# A nanobody against UPF0235 protein lam_914

Lysines and serines make an awkward surface to bind, because water already satisfies them and a binder must replace any hydrogen bonds it displaces. This site on UPF0235 protein lam_914, from Liberibacter, mixes such residues with a few hydrophobic ones across helices, loops and a strand. Nothing here is measured: all structures and effects on binding are computed.

Target: MFIIDVQIISNAKRSGLVSLKILQNSSVYIKIKVNSPPEKGKANQEMIKMLSKILSVKKSSIKIISGERISSKKLHIDANKKDLMEILEQQI

Starting nanobody: QVQLVESGGGLVQPGGSLRLSCAASGFTISDANMGWYRQAPGKQRELVARFISGVPPVYADSVKGRFTISGDNAKNTVYLQMNSLKPEDTAVYYCNALLADEYSGKPHTDYWGQGTQVTVSS

In silico complex, binder last:
Amino acid sequence: MFIIDVQIISNAKRSGLVSLKILQNSSVYIKIKVNSPPEKGKANQEMIKMLSKILSVKKSSIKIISGERISSKKLHIDANKKDLMEILEQQI
Amino acid sequence: QVQLVESGGGLVQPGGSLRLSCAASGFTISDANMGWYRQAPGKQRELVARFISGVPPVYADSVKGRFTISGDNAKNTVYLQMNSLKPEDTAVYYCNALLADEYSGKPHTDYWGQGTQVTVSS
Repeated sequence: MFIIDVQIISNAKRSGLVSLKILQNSSVYIKIKVNSPPEKGKANQEMIKMLSKILSVKKSSIKIISGERISSKKLHIDANKKDLMEILEQQI
Repeated sequence: QVQLVESGGGLVQPGGSLRLSCAASGFTISDANMGWYRQAPGKQRELVARFISGVPPVYADSVKGRFTISGDNAKNTVYLQMNSLKPEDTAVYYCNALLADEYSGKPHTDYWGQGTQVTVSS
């Protein structure tokens, strides 16, 4: 069971990973920009697609548990924490 | 069936250039976490570069500014352009793919090519 903090920037010219931080207590903070607008969950869908690729997990393993309608979100990733941390550490 | 086939290795003089290719089949590279690793004799395998569509590439410090990873979605191929090669770059280079595994109950599966030898010597 793994929870991460994500900040999303919608309406960007290009989608991409803006920053990735792994804190000393193993907390993960990710900032993502997406081309999609924020309304109707479009920005959230693009965020989930990008995180699915970064973490190599299926989209259905990623759930927004707080912040559905705002830019600062908490996500639950239904996958092994150790495996996910290894992937994330390669991205720093 | 997932396959990764590396090519483009060889013998080159210091300061020379090579381009490695990783042809992928059984999945689309734009959906995957792709990478190049290398292993020199007697050393542990190390990450060289990582490519994810829509994400800035990541490079090992030892290759930044000299190597460039890129993808060609039409050919389903990932490249590693290696410039200003040094003897220290001598290694077997491996293509790697991380894919989400929808049916195995595991979050993802690692796939590796067989490797291509790069030798940099005078």

Numbering is sequential along each chain, not by an antibody scheme. Swaps are always in the binder, and each mutant is built on and compared with the parent sequence, the best design so far.

## Asn33 to Gln, His108 to Asn

Asn33 in CDR1 hydrogen-bonds to the backbone of target Ile54, while His108 in CDR3 rests against target Ser56 and Ile87. The modelled interface improves greatly, and this mutant becomes the parent sequence.

Gln33 bonds to target Ser56 and the Lys53 backbone, while Asn108 only grazes the surface. The binder shifts: its Asp31 gains a salt bridge to target Lys49, and its Gly54 and Pro56 gain backbone bonds to target Leu17 and Gln91. Glutamine's longer reach may favor this register, though neither swap is tested alone.

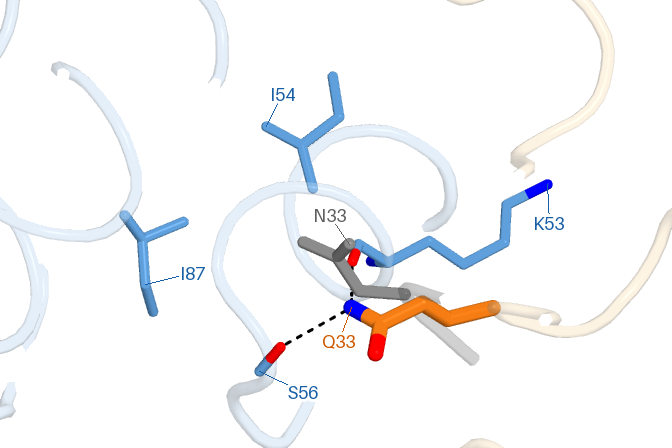
Asn33 to Gln near target Lys53, Ile54 and Ser56, with the old side chain gray, the new orange and target residues blue. The close-ups each come from a single predicted structure, whose polar contacts are dashed; some don't hold up in repeat predictions, and the text doesn't count them.

## Ile52 to Val, Val58 to Tyr, Tyr103 to Gly, Thr109 to Ile

In CDR2, Ile52 lies against target Lys53 and Ile54, and Val58 against target Gln90 and Gln91. In CDR3, Tyr103 hydrogen-bonds to target Lys49, and Thr109 has no lasting contact. The mutant scores far below the parent sequence. No reliable pose emerges; crowding by the Tyr58 ring is one possible cause.

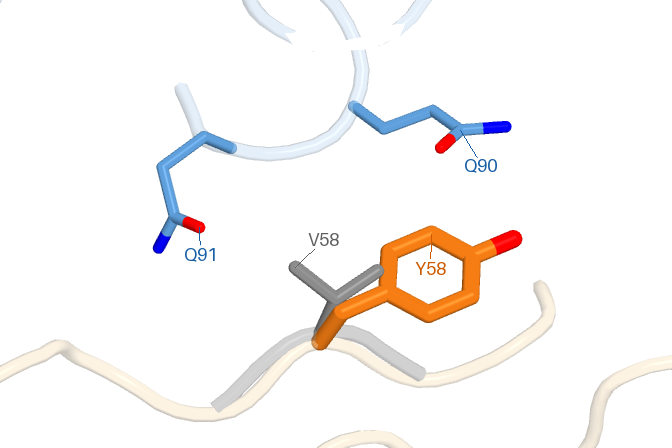
Val58 to Tyr, overlaid on the parent pose, with target Gln90 and Gln91.

## Asp31 to Glu, Arg50 to Tyr, Tyr103 to Phe, Asn108 to Tyr

Asp31 and Tyr103 both engage target Lys49, Arg50 in CDR2 hydrogen-bonds to target Gln90, and Asn108 brushes target Ser56 and Lys58. The predicted effect is strongly negative. The binder's placement is uncertain, perhaps because several polar contacts are disturbed together.

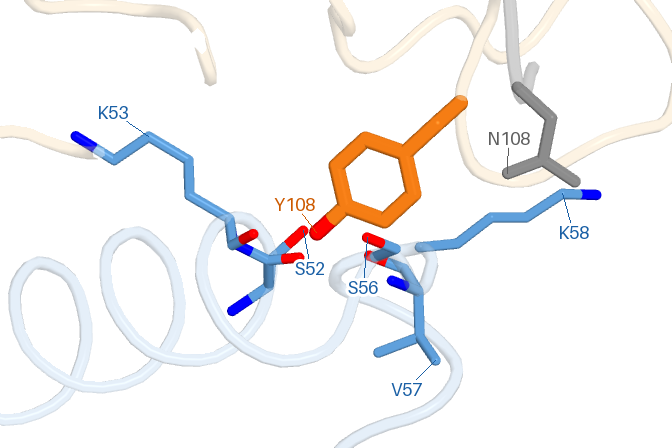
Asn108 to Tyr, overlaid on the parent pose, with target Ser56 and Lys58.

## Ser30 to Ala, Asp31 to Gln, Ala32 to Thr, Ala100 to Tyr

Ser30 makes a backbone bond to target Lys53, which Ala32 grazes. Asp31 pairs with target Lys49, and Ala100 in CDR3 has no settled partner. The set is predicted to be highly deleterious. There is no trustworthy pose, but neutral Gln31 cannot form a salt bridge, which may contribute.

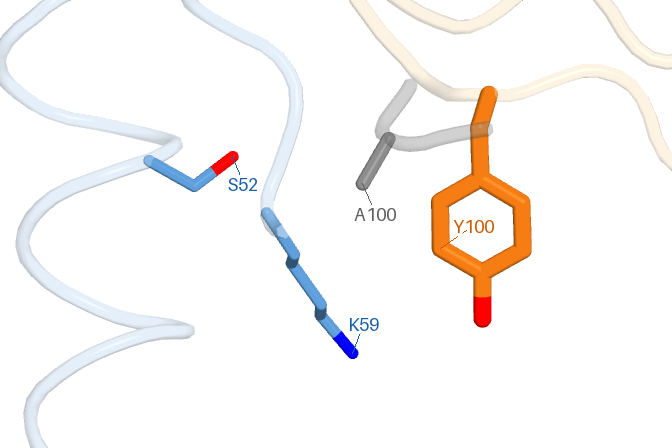
Ala100 to Tyr, overlaid on the parent pose, with target Ser52 and Lys59.

## Ile52 to Val, Tyr103 to Ser, Asn108 to Arg

Ile52 covers target Lys53 and Ile54, Tyr103 bonds to target Lys49, and Asn108 skims target Ser56 and Lys58. The modelled interface deteriorates sharply, leaving no dependable pose. Shortening two contacting side chains with nothing to compensate may be too costly.

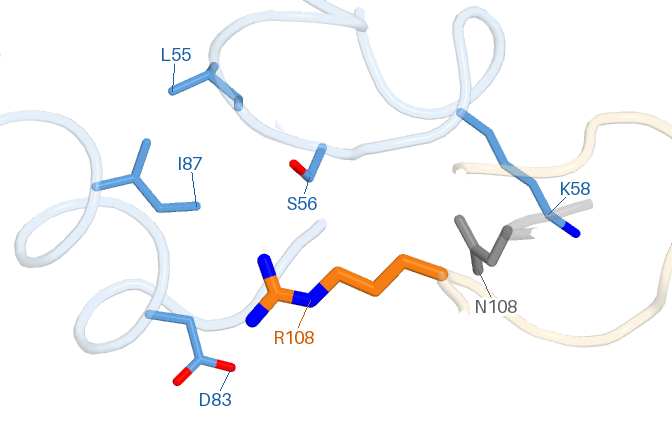
Asn108 to Arg, with target Ser56, Lys58 and Ile87.

## Ile52 to Tyr, Gly54 to Gln, Leu98 to Ser

Ile52 contacts target Lys53 and Ile54, Gly54 in CDR2 bonds backbone to backbone with target Leu17, and Leu98 in CDR3 leans on target Ser56. This mutant scores far lower and cannot be placed with confidence. The close backbone approach may leave little room for a side chain at 54.

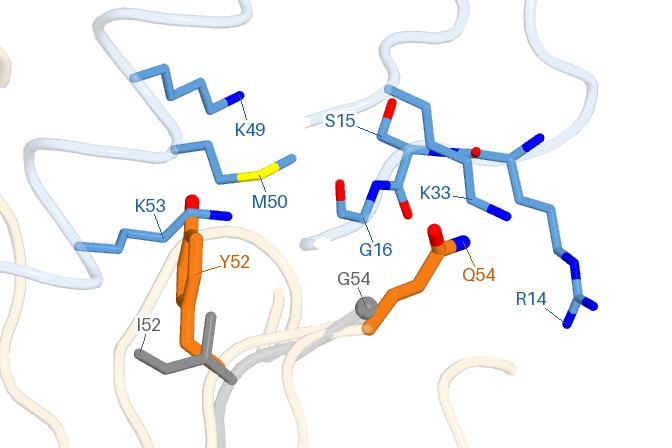
Ile52 to Tyr and Gly54 to Gln, overlaid on the parent pose, with target Gly16, Met50 and Lys53.

## Tyr103 to Trp, Pro107 to Ala

Tyr103 hydrogen-bonds to target Lys49, and Pro107 lightly touches target Lys58. The pair is predicted to be deleterious. Trp103 finds no stable partner, Ala107 still grazes Lys58, and binder Glu102 loses its salt bridge to target Lys59. A bulkier ring or the missing proline may unsettle CDR3.

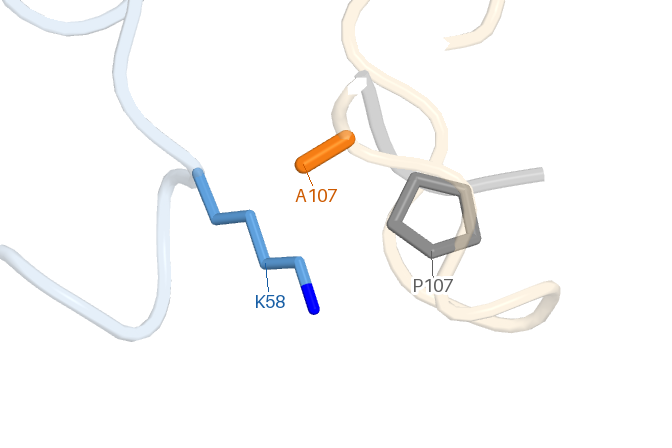
Pro107 to Ala, with target Lys58.

## Asp31 to Ser, Asp101 to Pro, Glu102 to Gln, Tyr103 to Ser

All four face target lysines: Asp31 and Tyr103 engage Lys49, Asp101 brushes Lys58, and Glu102 pairs with Lys59. The predicted effect is heavily negative, and the pose is unresolved. Removing three acids probably weakens attraction to this basic surface.

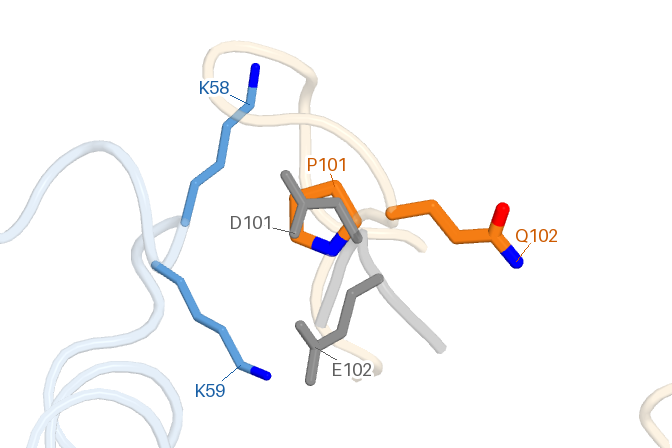
Asp101 to Pro and Glu102 to Gln, overlaid on the parent pose, with target Lys58 and Lys59.

## Ile52 to Val, Ala100 to Leu, Tyr103 to Ser

Ile52 sits against target Lys53 and Ile54, Ala100 lacks a steady contact, and Tyr103 bonds to target Lys49. The mutant scores far above the parent sequence and replaces it.

Val52 keeps only the Lys53 contact and Ser103 has no steady one, but Leu100 now packs against target Ser56 and Val57. The same swaps at 52 and 103 fared badly alongside Arg108, so added nonpolar packing by leucine is the likeliest source of the gain.

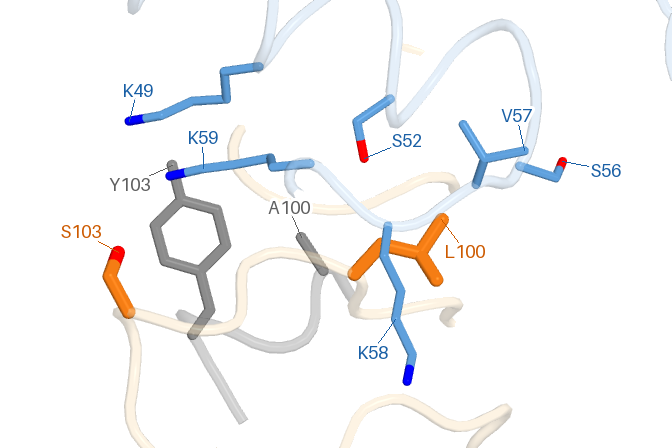
Ala100 to Leu and Tyr103 to Ser, with target Lys49, Ser56 and Val57.

## Lys106 to Glu, Asn108 to Arg

Lys106 in CDR3 has no regular partner, and Asn108 just reaches target Lys58. The swaps are predicted to be neutral, so the parent sequence stays. Neither new residue holds a contact, which may explain why the altered charges matter little.

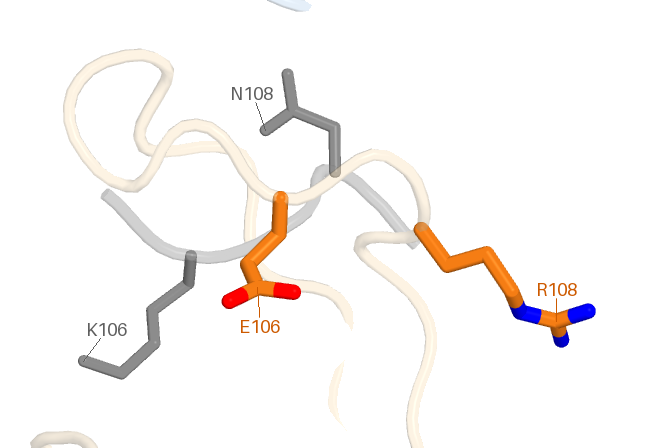
Lys106 to Glu and Asn108 to Arg, with the old binder overlaid on the new pose and no target residue close enough to draw.

## Arg50 to Leu, Asn108 to Asp

Arg50 hydrogen-bonds to target Gln90, while Asn108 grazes target Lys58. The modelled interface deteriorates severely, with no credible pose. Leucine cannot supply arginine's hydrogen bond, a plausible cause, though Asp108 may share responsibility.

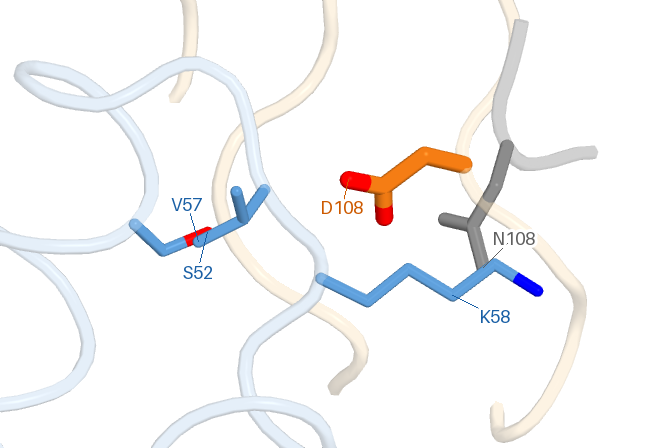
Asn108 to Asp, overlaid on the parent pose, with target Val57 and Lys58.

## Pro56 to Met, Asn108 to Glu

Pro56 in CDR2 rests on target Leu17 and makes a backbone bond to target Gln91; Asn108 skims target Lys58. The mutant scores far below the parent sequence. Its pose is uncertain, possibly because proline's ring holds CDR2 in shape for both contacts.

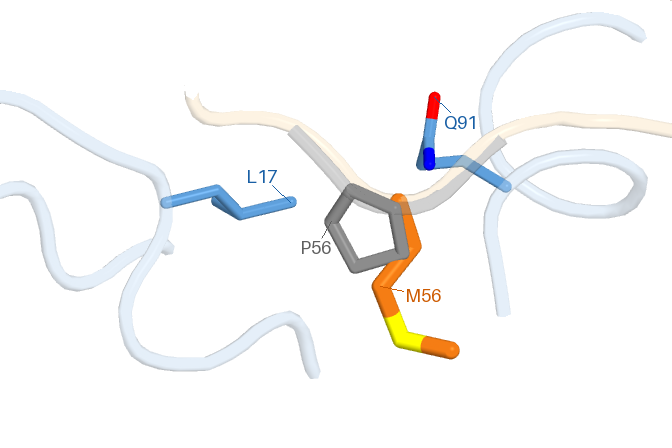
Pro56 to Met, overlaid on the parent pose, with target Leu17 and Gln91.

## Ala32 to Pro, Val52 to Pro, Asn108 to Glu

Ala32 brushes target Lys53, Val52 packs against it, and Asn108 grazes target Lys58. The combination is predicted to be strongly deleterious.

The binder moves, leaving Pro32 without a steady contact, Pro52 grazing target Gln91 and Glu108 against target Lys59. Its framework gains bonds to target Lys82 and Asp83, but those to Leu17 and Gln90 disappear, as does binder Ser30's to Lys53. The prolines may distort CDR1 and CDR2.

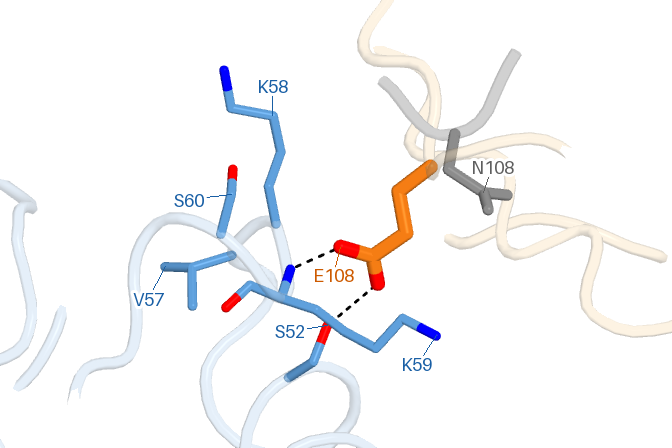
Asn108 to Glu, with the old binder overlaid on the new pose, near target Lys58 and Lys59.

## Gly54 to Ser, Pro56 to Lys

Both residues contact target Leu17, and Pro56 also bonds to target Gln91. The predicted effect is very negative, and no firm pose appears. The turn may depend on glycine's backbone freedom and proline's constraint.

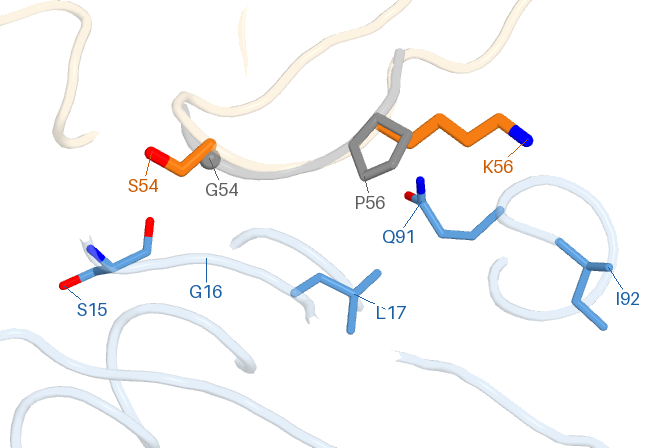
Gly54 to Ser and Pro56 to Lys, overlaid on the parent pose, with target Leu17 and Gln91.

## Gly54 to Leu, Val58 to Tyr, Asp101 to Glu, Ser103 to Tyr

Gly54 bonds to target Leu17, Val58 meets target Gln90 and Gln91, Asp101 now pairs with target Lys59, and Ser103 has no fixed partner. This mutant scores much lower, without a reliable pose. Extra bulk in CDR2 is again a suspect.

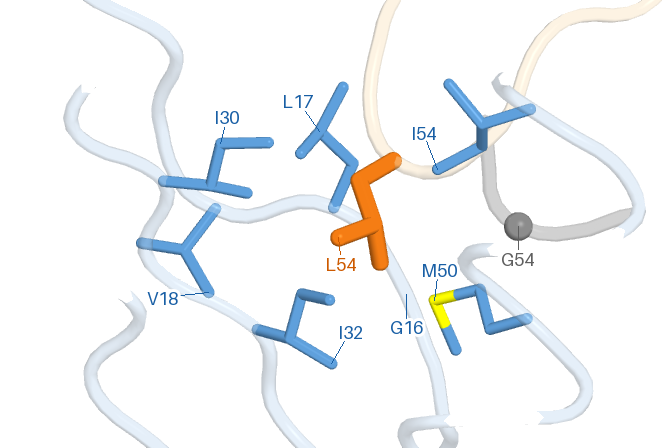
Gly54 to Leu, overlaid on the parent pose, with target Leu17, Met50 and Ile54.

## Ser30 to Gln, Pro56 to Ser, Leu100 to Glu, Glu102 to Gln

On the target, Ser30 bonds to Lys53, Pro56 engages Leu17 and Gln91, Leu100 covers Ser56 and Val57, and Glu102 touches Lys58 and bonds to Ser60. The modelled interface deteriorates drastically. With placement uncertain the cause is unclear, though polar swaps at 56 and 100 probably sacrifice packing.

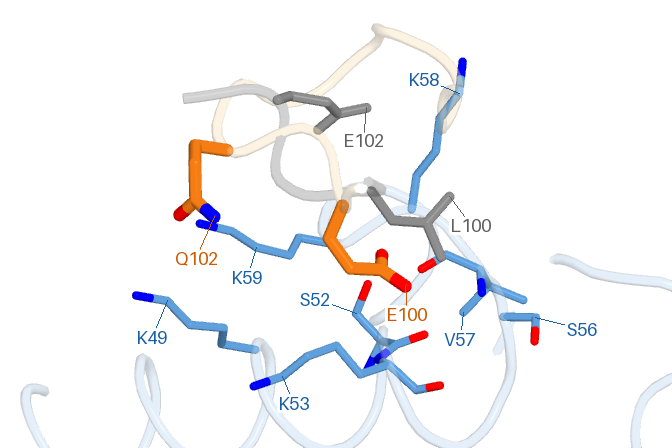
Leu100 to Glu and Glu102 to Gln, overlaid on the parent pose, with target Ser56, Val57 and Lys58.

## Val55 to Ile, Leu98 to Val

Val55 in CDR2 nestles against target Leu17 and Ile54, and Leu98 against target Ser56. The pair is predicted to be highly deleterious, with no convincing pose. Both swaps preserve nonpolar character, so the fit may be sensitive to size and branching.

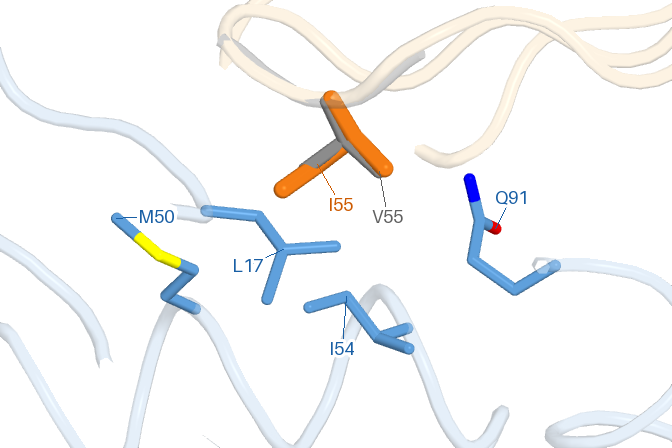
Val55 to Ile, with target Leu17, Met50 and Ile54.

## Val58 to Lys, Leu100 to Ser, Glu102 to Arg, Pro107 to Gly

On the target, Val58 meets Gln90 and Gln91, Leu100 meets Ser56 and Val57, and Glu102 meets Lys58 and Ser60; Pro107 has no lasting contact. The mutant scores far below the parent sequence and has no settled pose. Lost packing and added positive charge near lysines could both contribute.

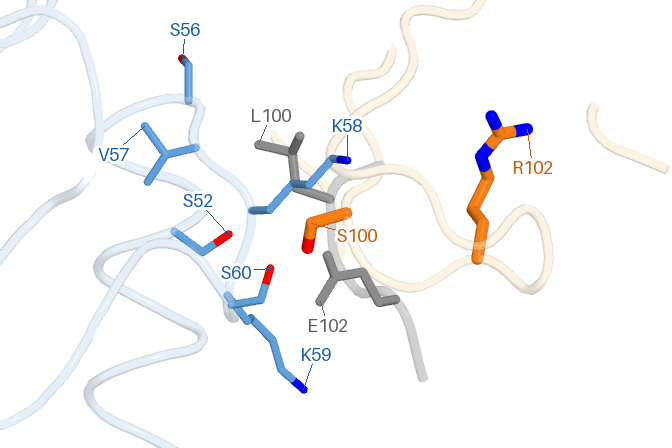
Leu100 to Ser and Glu102 to Arg, overlaid on the parent pose, with target Val57, Lys58 and Ser60.

## Ser30 to Asp, Val52 to Ile, Gly105 to Asp, Asn108 to Arg

Ser30 makes a backbone bond to target Lys53, and Val52 packs against it. Gly105 in CDR3 has no steady partner, and Asn108 brushes target Lys58. The predicted effect is positive, and the mutant becomes the parent sequence.

Asp30 keeps the backbone bond, Ile52 regains target Ile54, and Asp105 and Arg108 graze target Lys58 and Ser56, respectively. Binder Leu100 extends to target Ser52, while Asp101 and Glu102 gain backbone-mediated bonds to target Lys58 and Lys59. Fuller packing and added acids may both help, but neither is isolated.

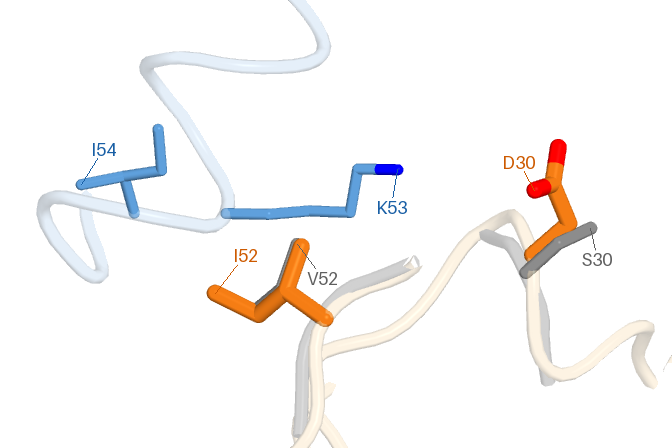
Ser30 to Asp and Val52 to Ile, with target Lys53 and Ile54.

## The resulting design

This mutant is the best overall, scoring far above the start with a confidently predicted interface. It carries Asp30, Gln33, Leu100, Ser103, Asp105 and Arg108, with position 52 back at isoleucine.

Final nanobody: QVQLVESGGGLVQPGGSLRLSCAASGFTIDDAQMGWYRQAPGKQRELVARFISGVPPVYADSVKGRFTISGDNAKNTVYLQMNSLKPEDTAVYYCNALLLDESSDKPRTDYWGQGTQVTVSS

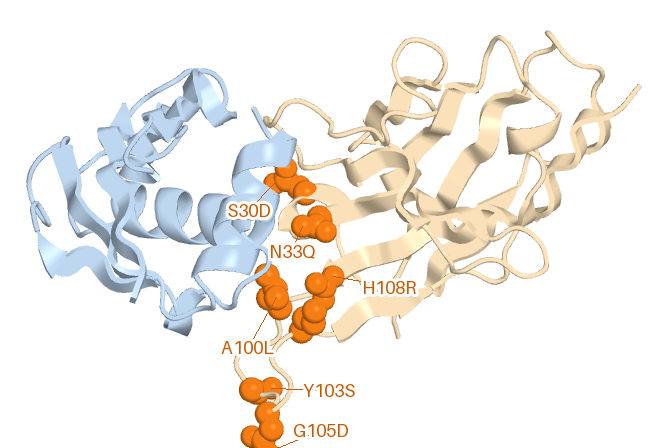
The final complex, with the target pale blue, the binder pale orange and side chains that differ from the start as orange spheres.

## What the target wants

Since swaps come in groups, these preferences are inferences. In CDR1, the predictions favor Asp31 opposite target Lys49, and Gln33 bonding to target Ser56 and the Lys53 backbone. In CDR2, they favor Arg50 for target Gln90, glycine and proline at 54 and 56 beside target Leu17, and aliphatic side chains: isoleucine or valine at 52, and valine at 55 and 58.

In CDR3, they favor leucines at 98 and 100 against the target's Ser56 to Lys58 loop, followed by Asp101 and Glu102 along target Lys58 to Ser60. Positions 103 and 108 contribute little direct contact and can accept serine and arginine, respectively, in some backgrounds.

The predictions disfavor enlarging or reshaping the CDR2 turn, removing Arg50, making position 100 polar, and stripping the acids that face the target's lysines.